The target is an anti-sigma factor antagonist from Actinomycetes, and the binder is a nanobody (VHH) of 118 residues.

Target sequence: MSPLRITSQDAATGPVLSIFGDLDYTTAAQLRERLTTLTLHPGQRLVLDLTGLTFCDSSGITALIAARNHAAAFHADIALAAVPAHTLRVLRMVGLDQIFPLHPDSDAATRP

Starting nanobody: EVQLVESGGGVVQPGGSLRLSCAASGFTLGDYAMYWYRQAAGIERELIATILIFDVIGYVDSVKGRFTISRDNSENTMYLQMNSLRAEDTGLYYCARLDVDDDYVLYWGQGTLVTVSS

This is the structural model for those sequences.
Amino acid sequence: MSPLRITSQDAATGPVLSIFGDLDYTTAAQLRERLTTLTLHPGQRLVLDLTGLTFCDSSGITALIAARNHAAAFHADIALAAVPAHTLRVLRMVGLDQIFPLHPDSDAATRP
Amino acid sequence: EVQLVESGGGVVQPGGSLRLSCAASGFTLGDYAMYWYRQAAGIERELIATILIFDVIGYVDSVKGRFTISRDNSENTMYLQMNSLRAEDTGLYYCARLDVDDDYVLYWGQGTLVTVSS
Repeated sequence: MSPLRITSQDAATGPVLSIFGDLDYTTAAQLRERLTTLTLHPGQRLVLDLTGLTFCDSSGITALIAARNHAAAFHADIALAAVPAHTLRVLRMVGLDQIFPLHPDSDAATRP
Repeated sequence: EVQLVESGGGVVQPGGSLRLSCAASGFTLGDYAMYWYRQAAGIERELIATILIFDVIGYVDSVKGRFTISRDNSENTMYLQMNSLRAEDTGLYYCARLDVDDDYVLYWGQGTLVTVSS
């Protein structure tokens, strides 16, 4: 099991959270907790950079939806960057790509 | 054996309401991510709502504010309350369970027909 690590930085569009490791039943709460400390303003975009994501199960997908709901509560958008192939296949199979804008990397996701 | 049975479909006028049910057997509904899909004639099946673990809920934009997903674990049943129905909501409505242990296989019900006619 890979420990979850989350780093943040500011971009022109808003905060970027880079997520490393496994996002699963044992770690998903760490992402939800990190979101409570994040400052979001109306019109911003929260970007989740998943370049370092090594595993994502149902609990991980739940945490991604919770992040979307968090951004919406602040009148902000969400986008996912660099979704790994296994996770992307699941998102597309169940249709969650309809509610998450997907970008190849954080540079693309943070362009105005 | 895993079984999902949708019910509650019917014919309604625009602006009307329907409540769909998805009764599950062979598994505990509250332990799984559950999904509602709809399929209009000539169109691929589309996601409309999901209820995930810890009751984390998501909606596609076209139904947000009009549809409400919920579940009653004591009845092993998921619901879709549909309000302010429109002609474009006409279609066959399915519930589904995602099974990640089985290589991400979705289990489907038979569907229940919703017709919104002016």

The site is mostly helical. One side runs from target S58 to N69, where nonpolar I61 and I65 lie among polar residues such as T62 and R68. The other is a largely hydrophobic stretch that includes target V90, M93, V94 and L96. At the start, the binder's CDR2 lies against the first side, while CDR1, CDR3 and framework residues meet the second. Numbering is sequential along each chain and follows no antibody scheme.

Nothing here is measured in a lab: every structure and every effect is a computed prediction.

## Candidate 1: position 52

Changing L to P at position 52, in CDR2, leaves predicted binding about the same. The leucine rests against target I61, T62 and I65, whereas the proline meets S58 and T62 in a shifted pose. Binder I53 loses target S59 and T62, but binder E44 gains a hydrogen bond to target Q98, and binder D55 a salt bridge to target R32. These gains may offset the losses. The starting design remains the running best.

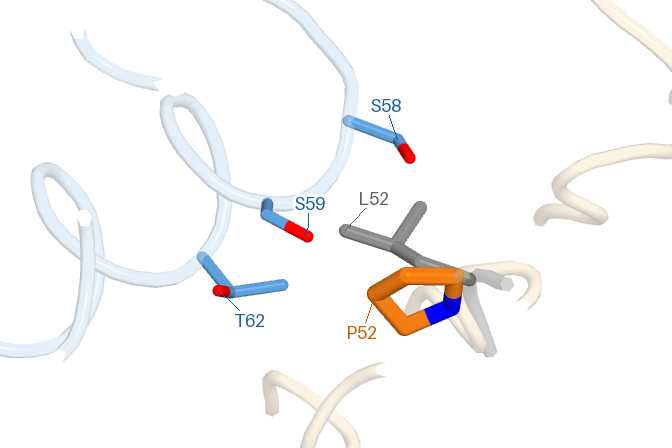
L to P at position 52, with the old binder laid onto the new pose, the old side chain in gray, the new one in orange and target S58, S59 and T62 in blue. Each close-up shows one of several predicted models, with close polar atoms joined by dashes; a bond that most other predictions lack is treated as absent in the text.

## Candidate 2: position 58

With G to K at position 58, in CDR2, the nanobody is predicted to bind far more weakly. The glycine only grazes target I65, and the lysine variant cannot be placed reliably on the target. A plausible reading is that this close approach leaves no room for a long, charged side chain. The glycine stays.

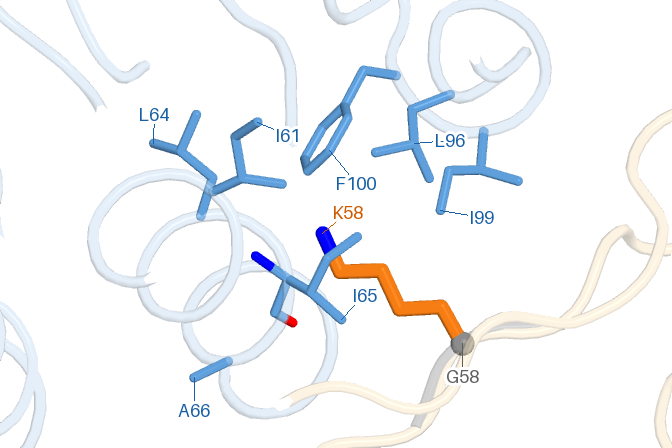
G to K at position 58, with the variant laid onto the earlier pose, near target residues including I61, I65, L96 and I99.

## Candidate 3: position 57

The predicted effect of I to Q at position 57, in CDR2, is positive. Both residues hydrogen bond to target N69 through their backbone, and binder Y59 now adds a backbone hydrogen bond to target R68. The glutamine side chain gains no contact of its own, so the benefit seems indirect, perhaps because a polar residue suits this part of the loop. This becomes the running best.

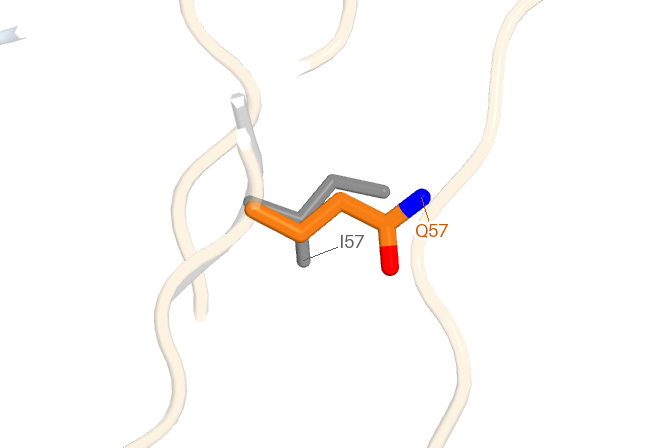
I to Q at position 57, with no target residue near enough to be drawn.

## Candidate 4: position 35

Y to V at position 35, in CDR1, has a strongly negative predicted effect. The tyrosine lies against target V94, and with valine the prediction finds no dependable arrangement of the complex. Valine is hydrophobic but much shorter, so the ring's reach and shape probably matter here. The edit is dropped.

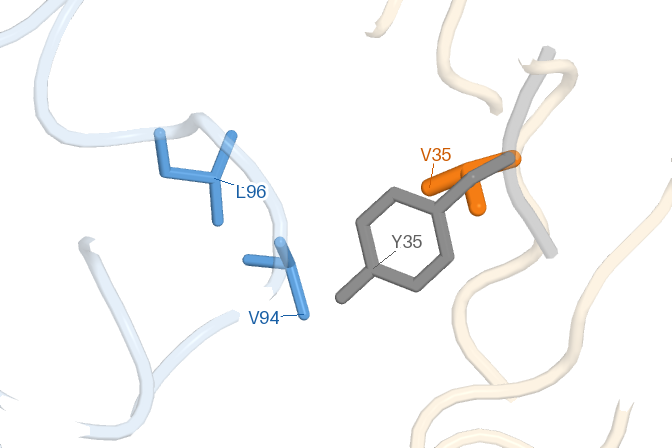
Y to V at position 35, with target V94 and L96.

## Candidate 5: position 53

After I to F at position 53, in CDR2, the design is predicted to bind more tightly. Isoleucine touches target S59 and T62; phenylalanine keeps both and extends to S58. The ring may fit over these small polar residues more easily than a side chain that branches next to the backbone. F53 joins Q57 in the running best.

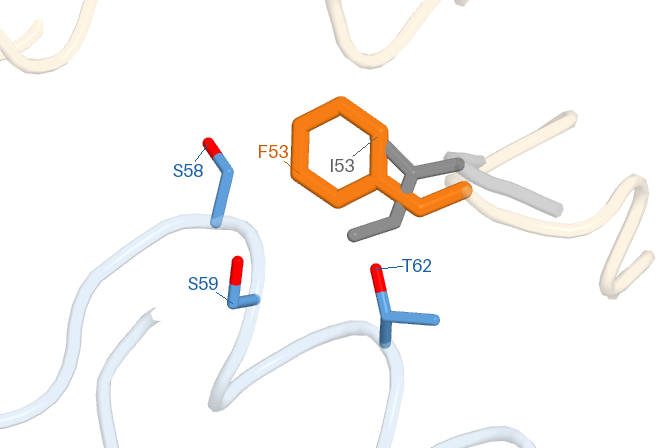
I to F at position 53, beside target S58, S59 and T62.

## Candidate 6: position 106

The predicted effect of L to W at position 106, in CDR3, is neutral. Tryptophan covers target M93 as well as the V94 that leucine reaches. Elsewhere in CDR3, L98 gains target M93, V100 gains target V90, and D101 hydrogen bonds to the backbone of target S58, while framework Y37 loses its packing against target V94. The added contacts bring no clear advantage, and the running best is unchanged.

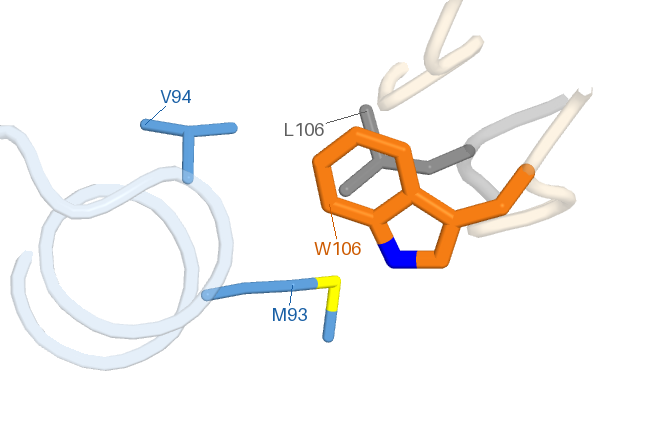
L to W at position 106, with target M93 and V94.

## Candidate 7: position 54

Predicted binding holds steady with F to Y at position 54, in CDR2. Either ring leans on target R32, and the added hydroxyl finds no hydrogen bond partner on the target, which may be why it matters so little. F54 stays.

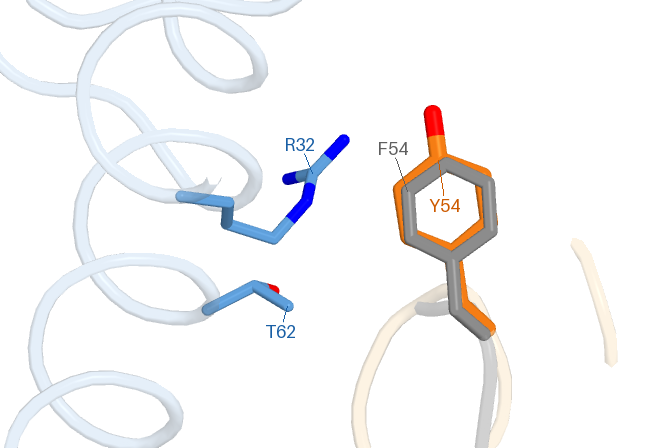
F to Y at position 54, near target R32 and T62.

## Candidate 8: positions 52 and 106

This candidate combines L to F at position 52 with L to W at position 106, and it is predicted to bind more tightly. In the running best, L52 touches target T62 and I65. Phenylalanine also reaches I61 and L96, bridging the two sides of the site. W106 again spans target M93 and V94, with the same CDR3 gains as in candidate 6.

Since the tryptophan alone is neutral on this same background, the difference points to F52, possibly helped by W106. Both edits are carried forward.

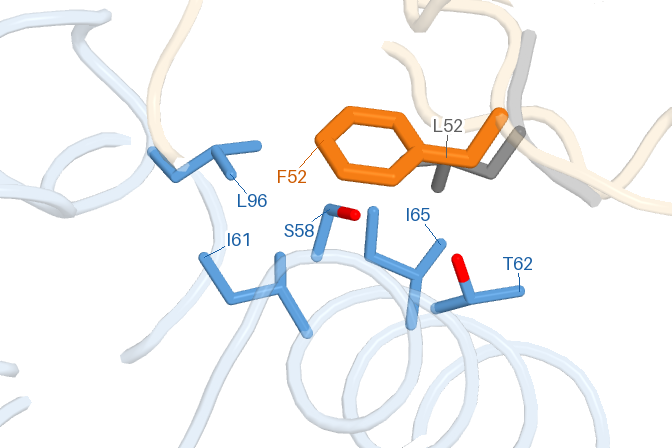
L to F at position 52, among target S58, I61, T62, I65 and L96.

## Candidate 9: position 54

F to Q at position 54 makes little predicted difference. The phenylalanine now only brushes target R32 and T62, and glutamine replaces that with a hydrogen bond to R32. Such a bond, if exposed, competes with water and may be worth little. The edit is not kept.

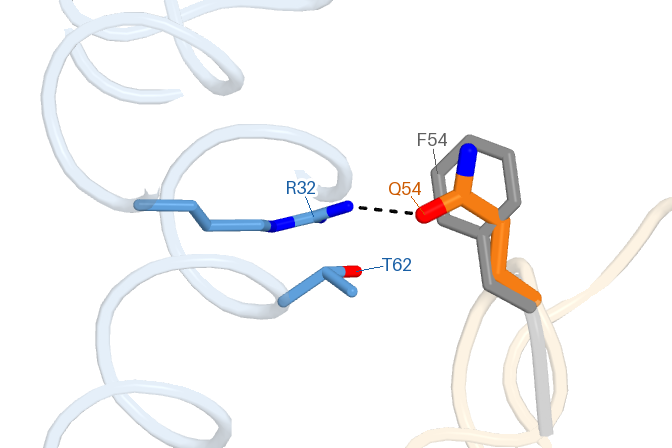
F to Q at position 54, with target R32 and T62.

## Candidate 10: position 35

The nanobody with Y to R at position 35 is predicted to bind much more weakly. Arginine still lies against target V94 and even hydrogen bonds to its backbone, but the pose moves. Binder Y37 loses its own bond to that backbone, and binder L47 leaves target G95 and L96. New contacts, including binder T50 with target Q98, do not make up for it. A charge beside this hydrophobic patch probably disturbs how the framework seats, and Y35 stays.

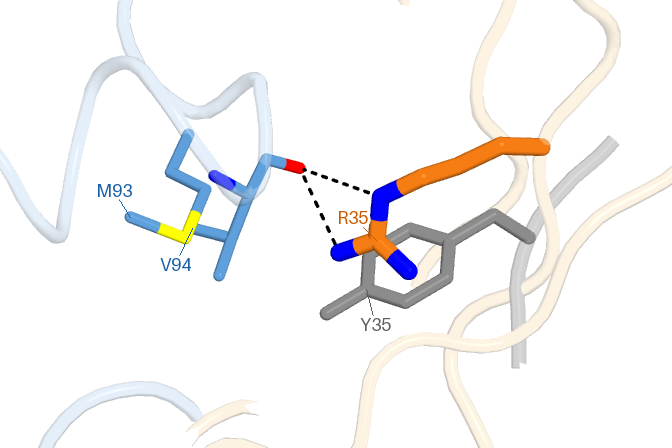
Y to R at position 35, beside target M93 and V94.

## Candidate 11: positions 98 and 106

Together, L to F at position 98 and W to L at position 106 have a neutral predicted effect. Within CDR3, F98 touches target M93 and V94 as the leucine does, while L106 makes no lasting contact with them. Binder Y104 also loses a hydrogen bond to target H86. Either the tryptophan is dispensable or the new ring compensates for it. Neither edit is carried forward.

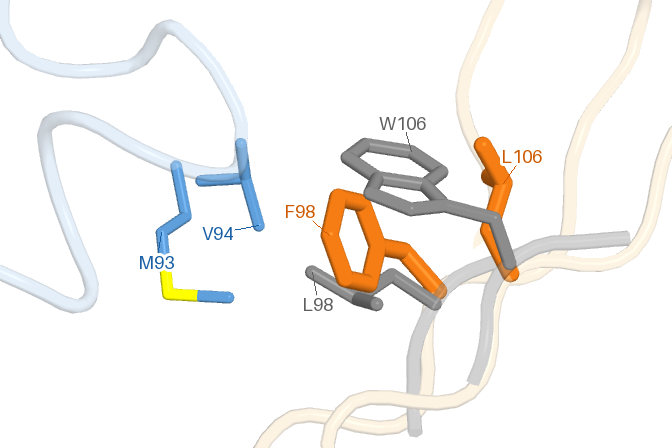
L to F at position 98 and W to L at position 106, with target M93 and V94.

## Candidate 12: position 57

With Q to N at position 57, predicted binding is essentially unchanged. The backbone hydrogen bond to target N69 survives, and binder F54 settles against target R32. Side-chain length seems unimportant when the main chain makes the contact. Q57 remains.

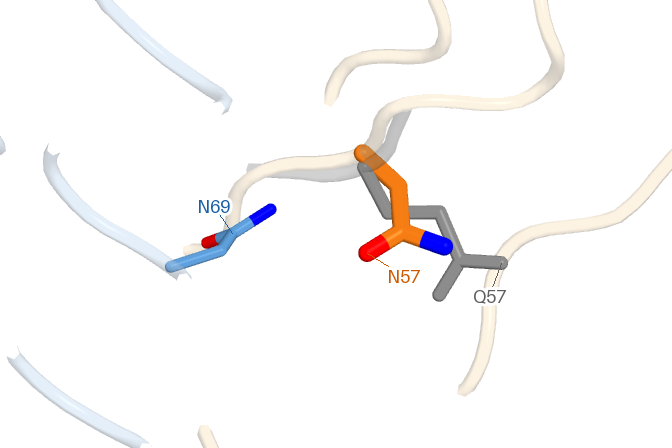
Q to N at position 57, near target N69.

## Candidate 13: position 53

F to E at position 53 is predicted to bind about as tightly as the running best. Glutamate gives up the ring's contact with target S58, keeps S59 and T62, and hydrogen bonds to S59. Binder F54 gains target R32, while binder Y104 loses its bond to target H86. This hydroxyl-rich patch apparently accepts a polar partner in place of a ring. F53 is retained.

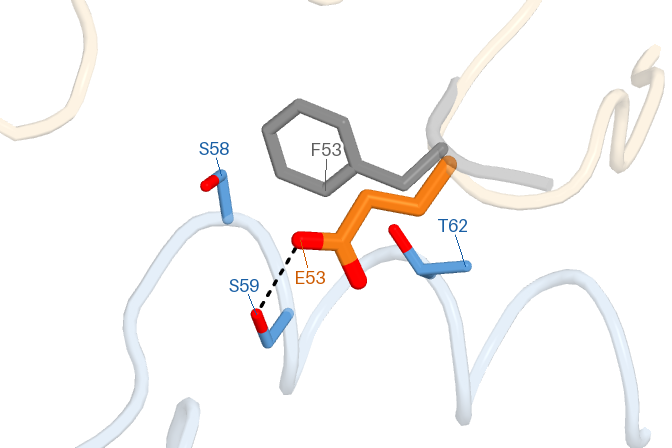
F to E at position 53, with target S58, S59 and T62.

## Candidate 14: position 59

The predicted effect of Y to F at position 59, in CDR2, is negligible. The tyrosine's backbone hydrogen bond to target R68 gives way to glancing contact with R68 and I99, and binder F54 gains target R32. Neither the hydroxyl nor that bond appears essential, which makes the bond a doubtful explanation for candidate 3. Y59 stays.

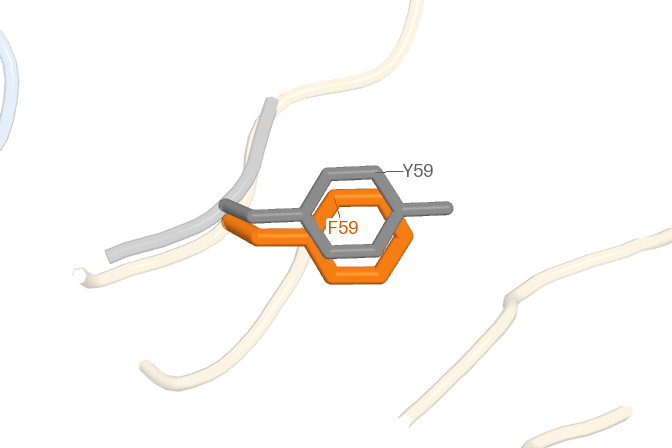
Y to F at position 59, with no target residue close enough to show.

## Candidate 15: positions 57 and 59

Pairing Q to D at position 57 with Y to F at position 59 leaves predicted binding about level. Both positions keep their backbone hydrogen bonds, to target N69 and R68 respectively. The salt bridge between binder D61 and target R68 disappears at no evident cost, suggesting that it contributes little. Both edits are set aside.

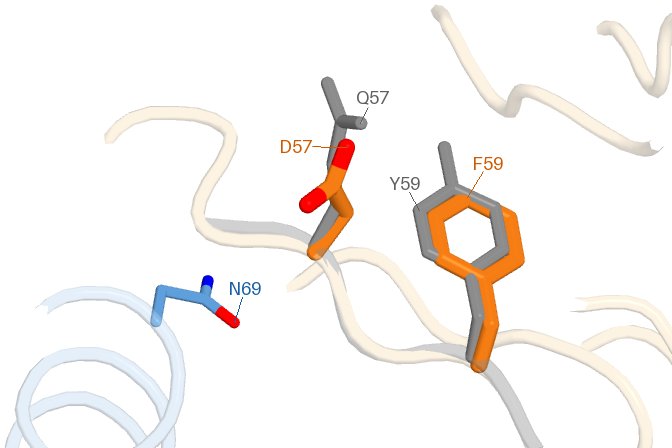
Q to D at position 57 and Y to F at position 59, with target N69.

## Candidate 16: position 98

L to V at position 98 gives a design predicted to bind more tightly. Leucine sits against target M93 and V94, which the shorter valine scarcely reaches. Binder F54 gains target R32, and binder V100 loses target S58. The contacts do not readily explain the gain, though a smaller residue might let neighboring side chains settle better. V98 enters the running best.

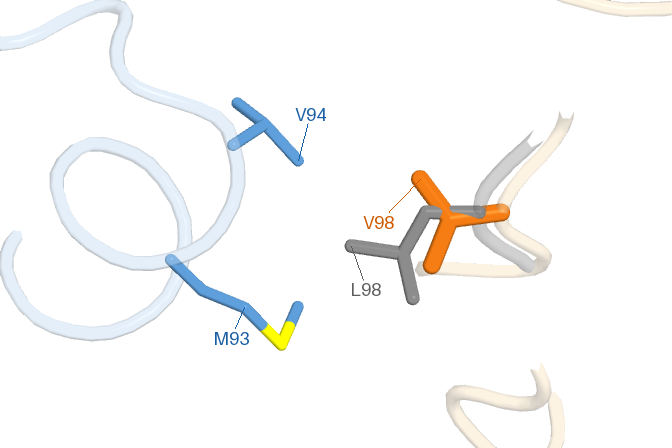
L to V at position 98, near target M93 and V94.

## Candidate 17: position 52

For F to I at position 52, the predicted effect is strongly negative. Isoleucine holds on to target T62 and I65 but loses I61 and L96. Hydrophobicity alone seems insufficient, and this single edit supports the idea that the ring's reach matters in candidate 8. F52 stays.

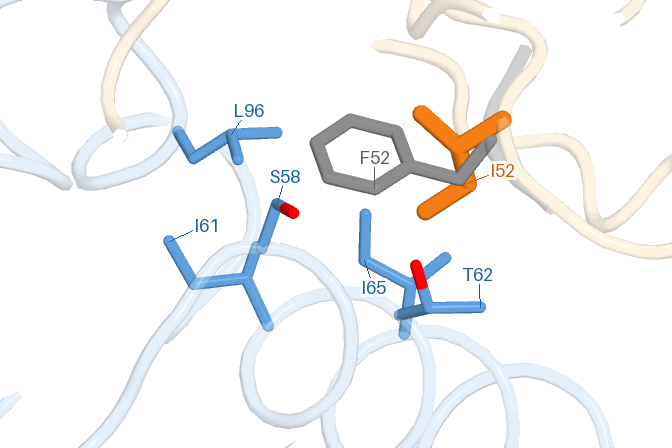
F to I at position 52, among target S58, I61, T62, I65 and L96.

## Candidate 18: position 53

Predicted binding hardly moves with F to H at position 53. Histidine keeps contact with target S58 and T62, loses S59 and adds a hydrogen bond to S58. As with glutamate, a polar interaction may stand in for some lost packing. The running best keeps F53.

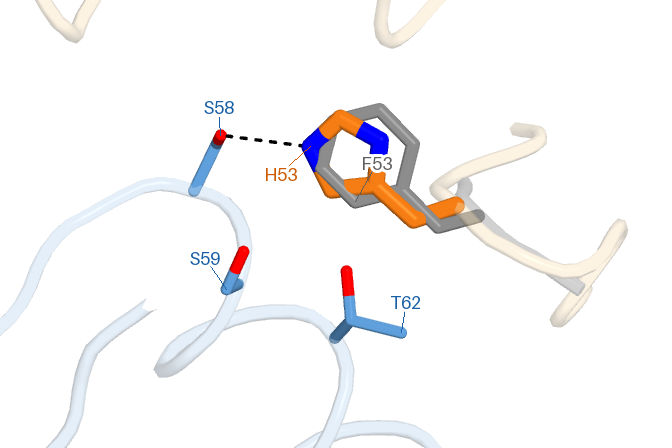
F to H at position 53, beside target S58, S59 and T62.

## Candidate 19: positions 54 and 100

With F to W at position 54 and V to W at position 100, the design is predicted to bind far more weakly. In CDR2, W54 adds target T62 to the existing R32 contact. In CDR3, W100 spreads beyond target V90 to D57, S58 and I61. Binder D101 loses its hydrogen bonds to the backbone and side chain of target S58, although it also escapes the like charge of target D57.

The added bulk may displace D101, but neither edit is tested alone, so the loss cannot be assigned to one. Both are dropped.

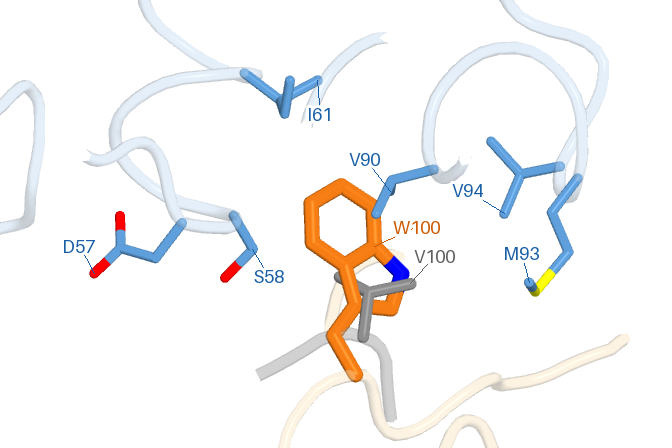
V to W at position 100, with target residues including D57, S58, I61 and V90.

## The overall best and what the predictions favor

The overall best is candidate 16, which has a confidently modelled interface and is predicted to bind far more tightly than the start. It carries L to F at position 52, I to F at position 53, I to Q at position 57, L to V at position 98 and L to W at position 106.

Final nanobody: EVQLVESGGGVVQPGGSLRLSCAASGFTLGDYAMYWYRQAAGIERELIATIFFFDVQGYVDSVKGRFTISRDNSENTMYLQMNSLRAEDTGLYYCARVDVDDDYVWYWGQGTLVTVSS

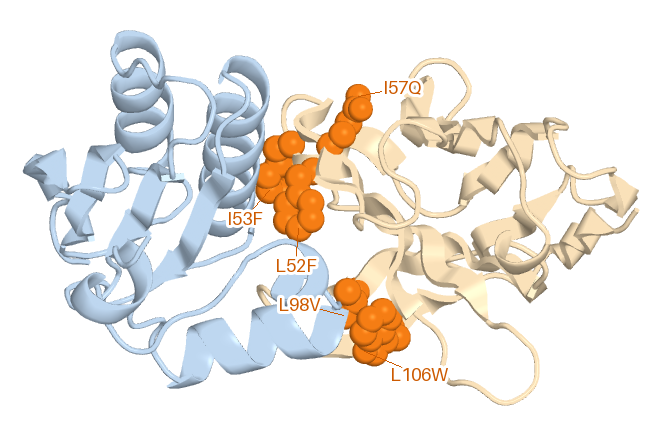
The whole final complex, with the target in pale blue, the binder in pale orange and the side chains that differ from the start as orange spheres.

The predictions favor aromatic residues against the target's hydrophobic surface: binder F52 reaching target I61, I65 and L96, and binder Y35 against target V94. They also favor keeping glycine at binder position 58, close to target I65. Framework Y37 and L47 meet target V94 to L96, and binder D101 hydrogen bonds to target S58, though none of these is edited directly.

The surrounding binder positions are more tolerant. Position 53 does better with phenylalanine than isoleucine, and histidine or glutamate serves about as well as phenylalanine. Position 57 contacts the target through its backbone and favors a polar side chain. Position 54 accepts phenylalanine, tyrosine or glutamine, and position 59 either tyrosine or phenylalanine. Near target M93 and V94, valine is preferred to leucine at binder position 98, while W106 adds coverage with no clear benefit of its own.

The changes to avoid in the binder, as predicted, are valine or arginine at position 35, isoleucine at 52, lysine at 58, and tryptophans at 54 and 100 together. Fit at the hydrophobic center appears to matter more than extra contacts around it.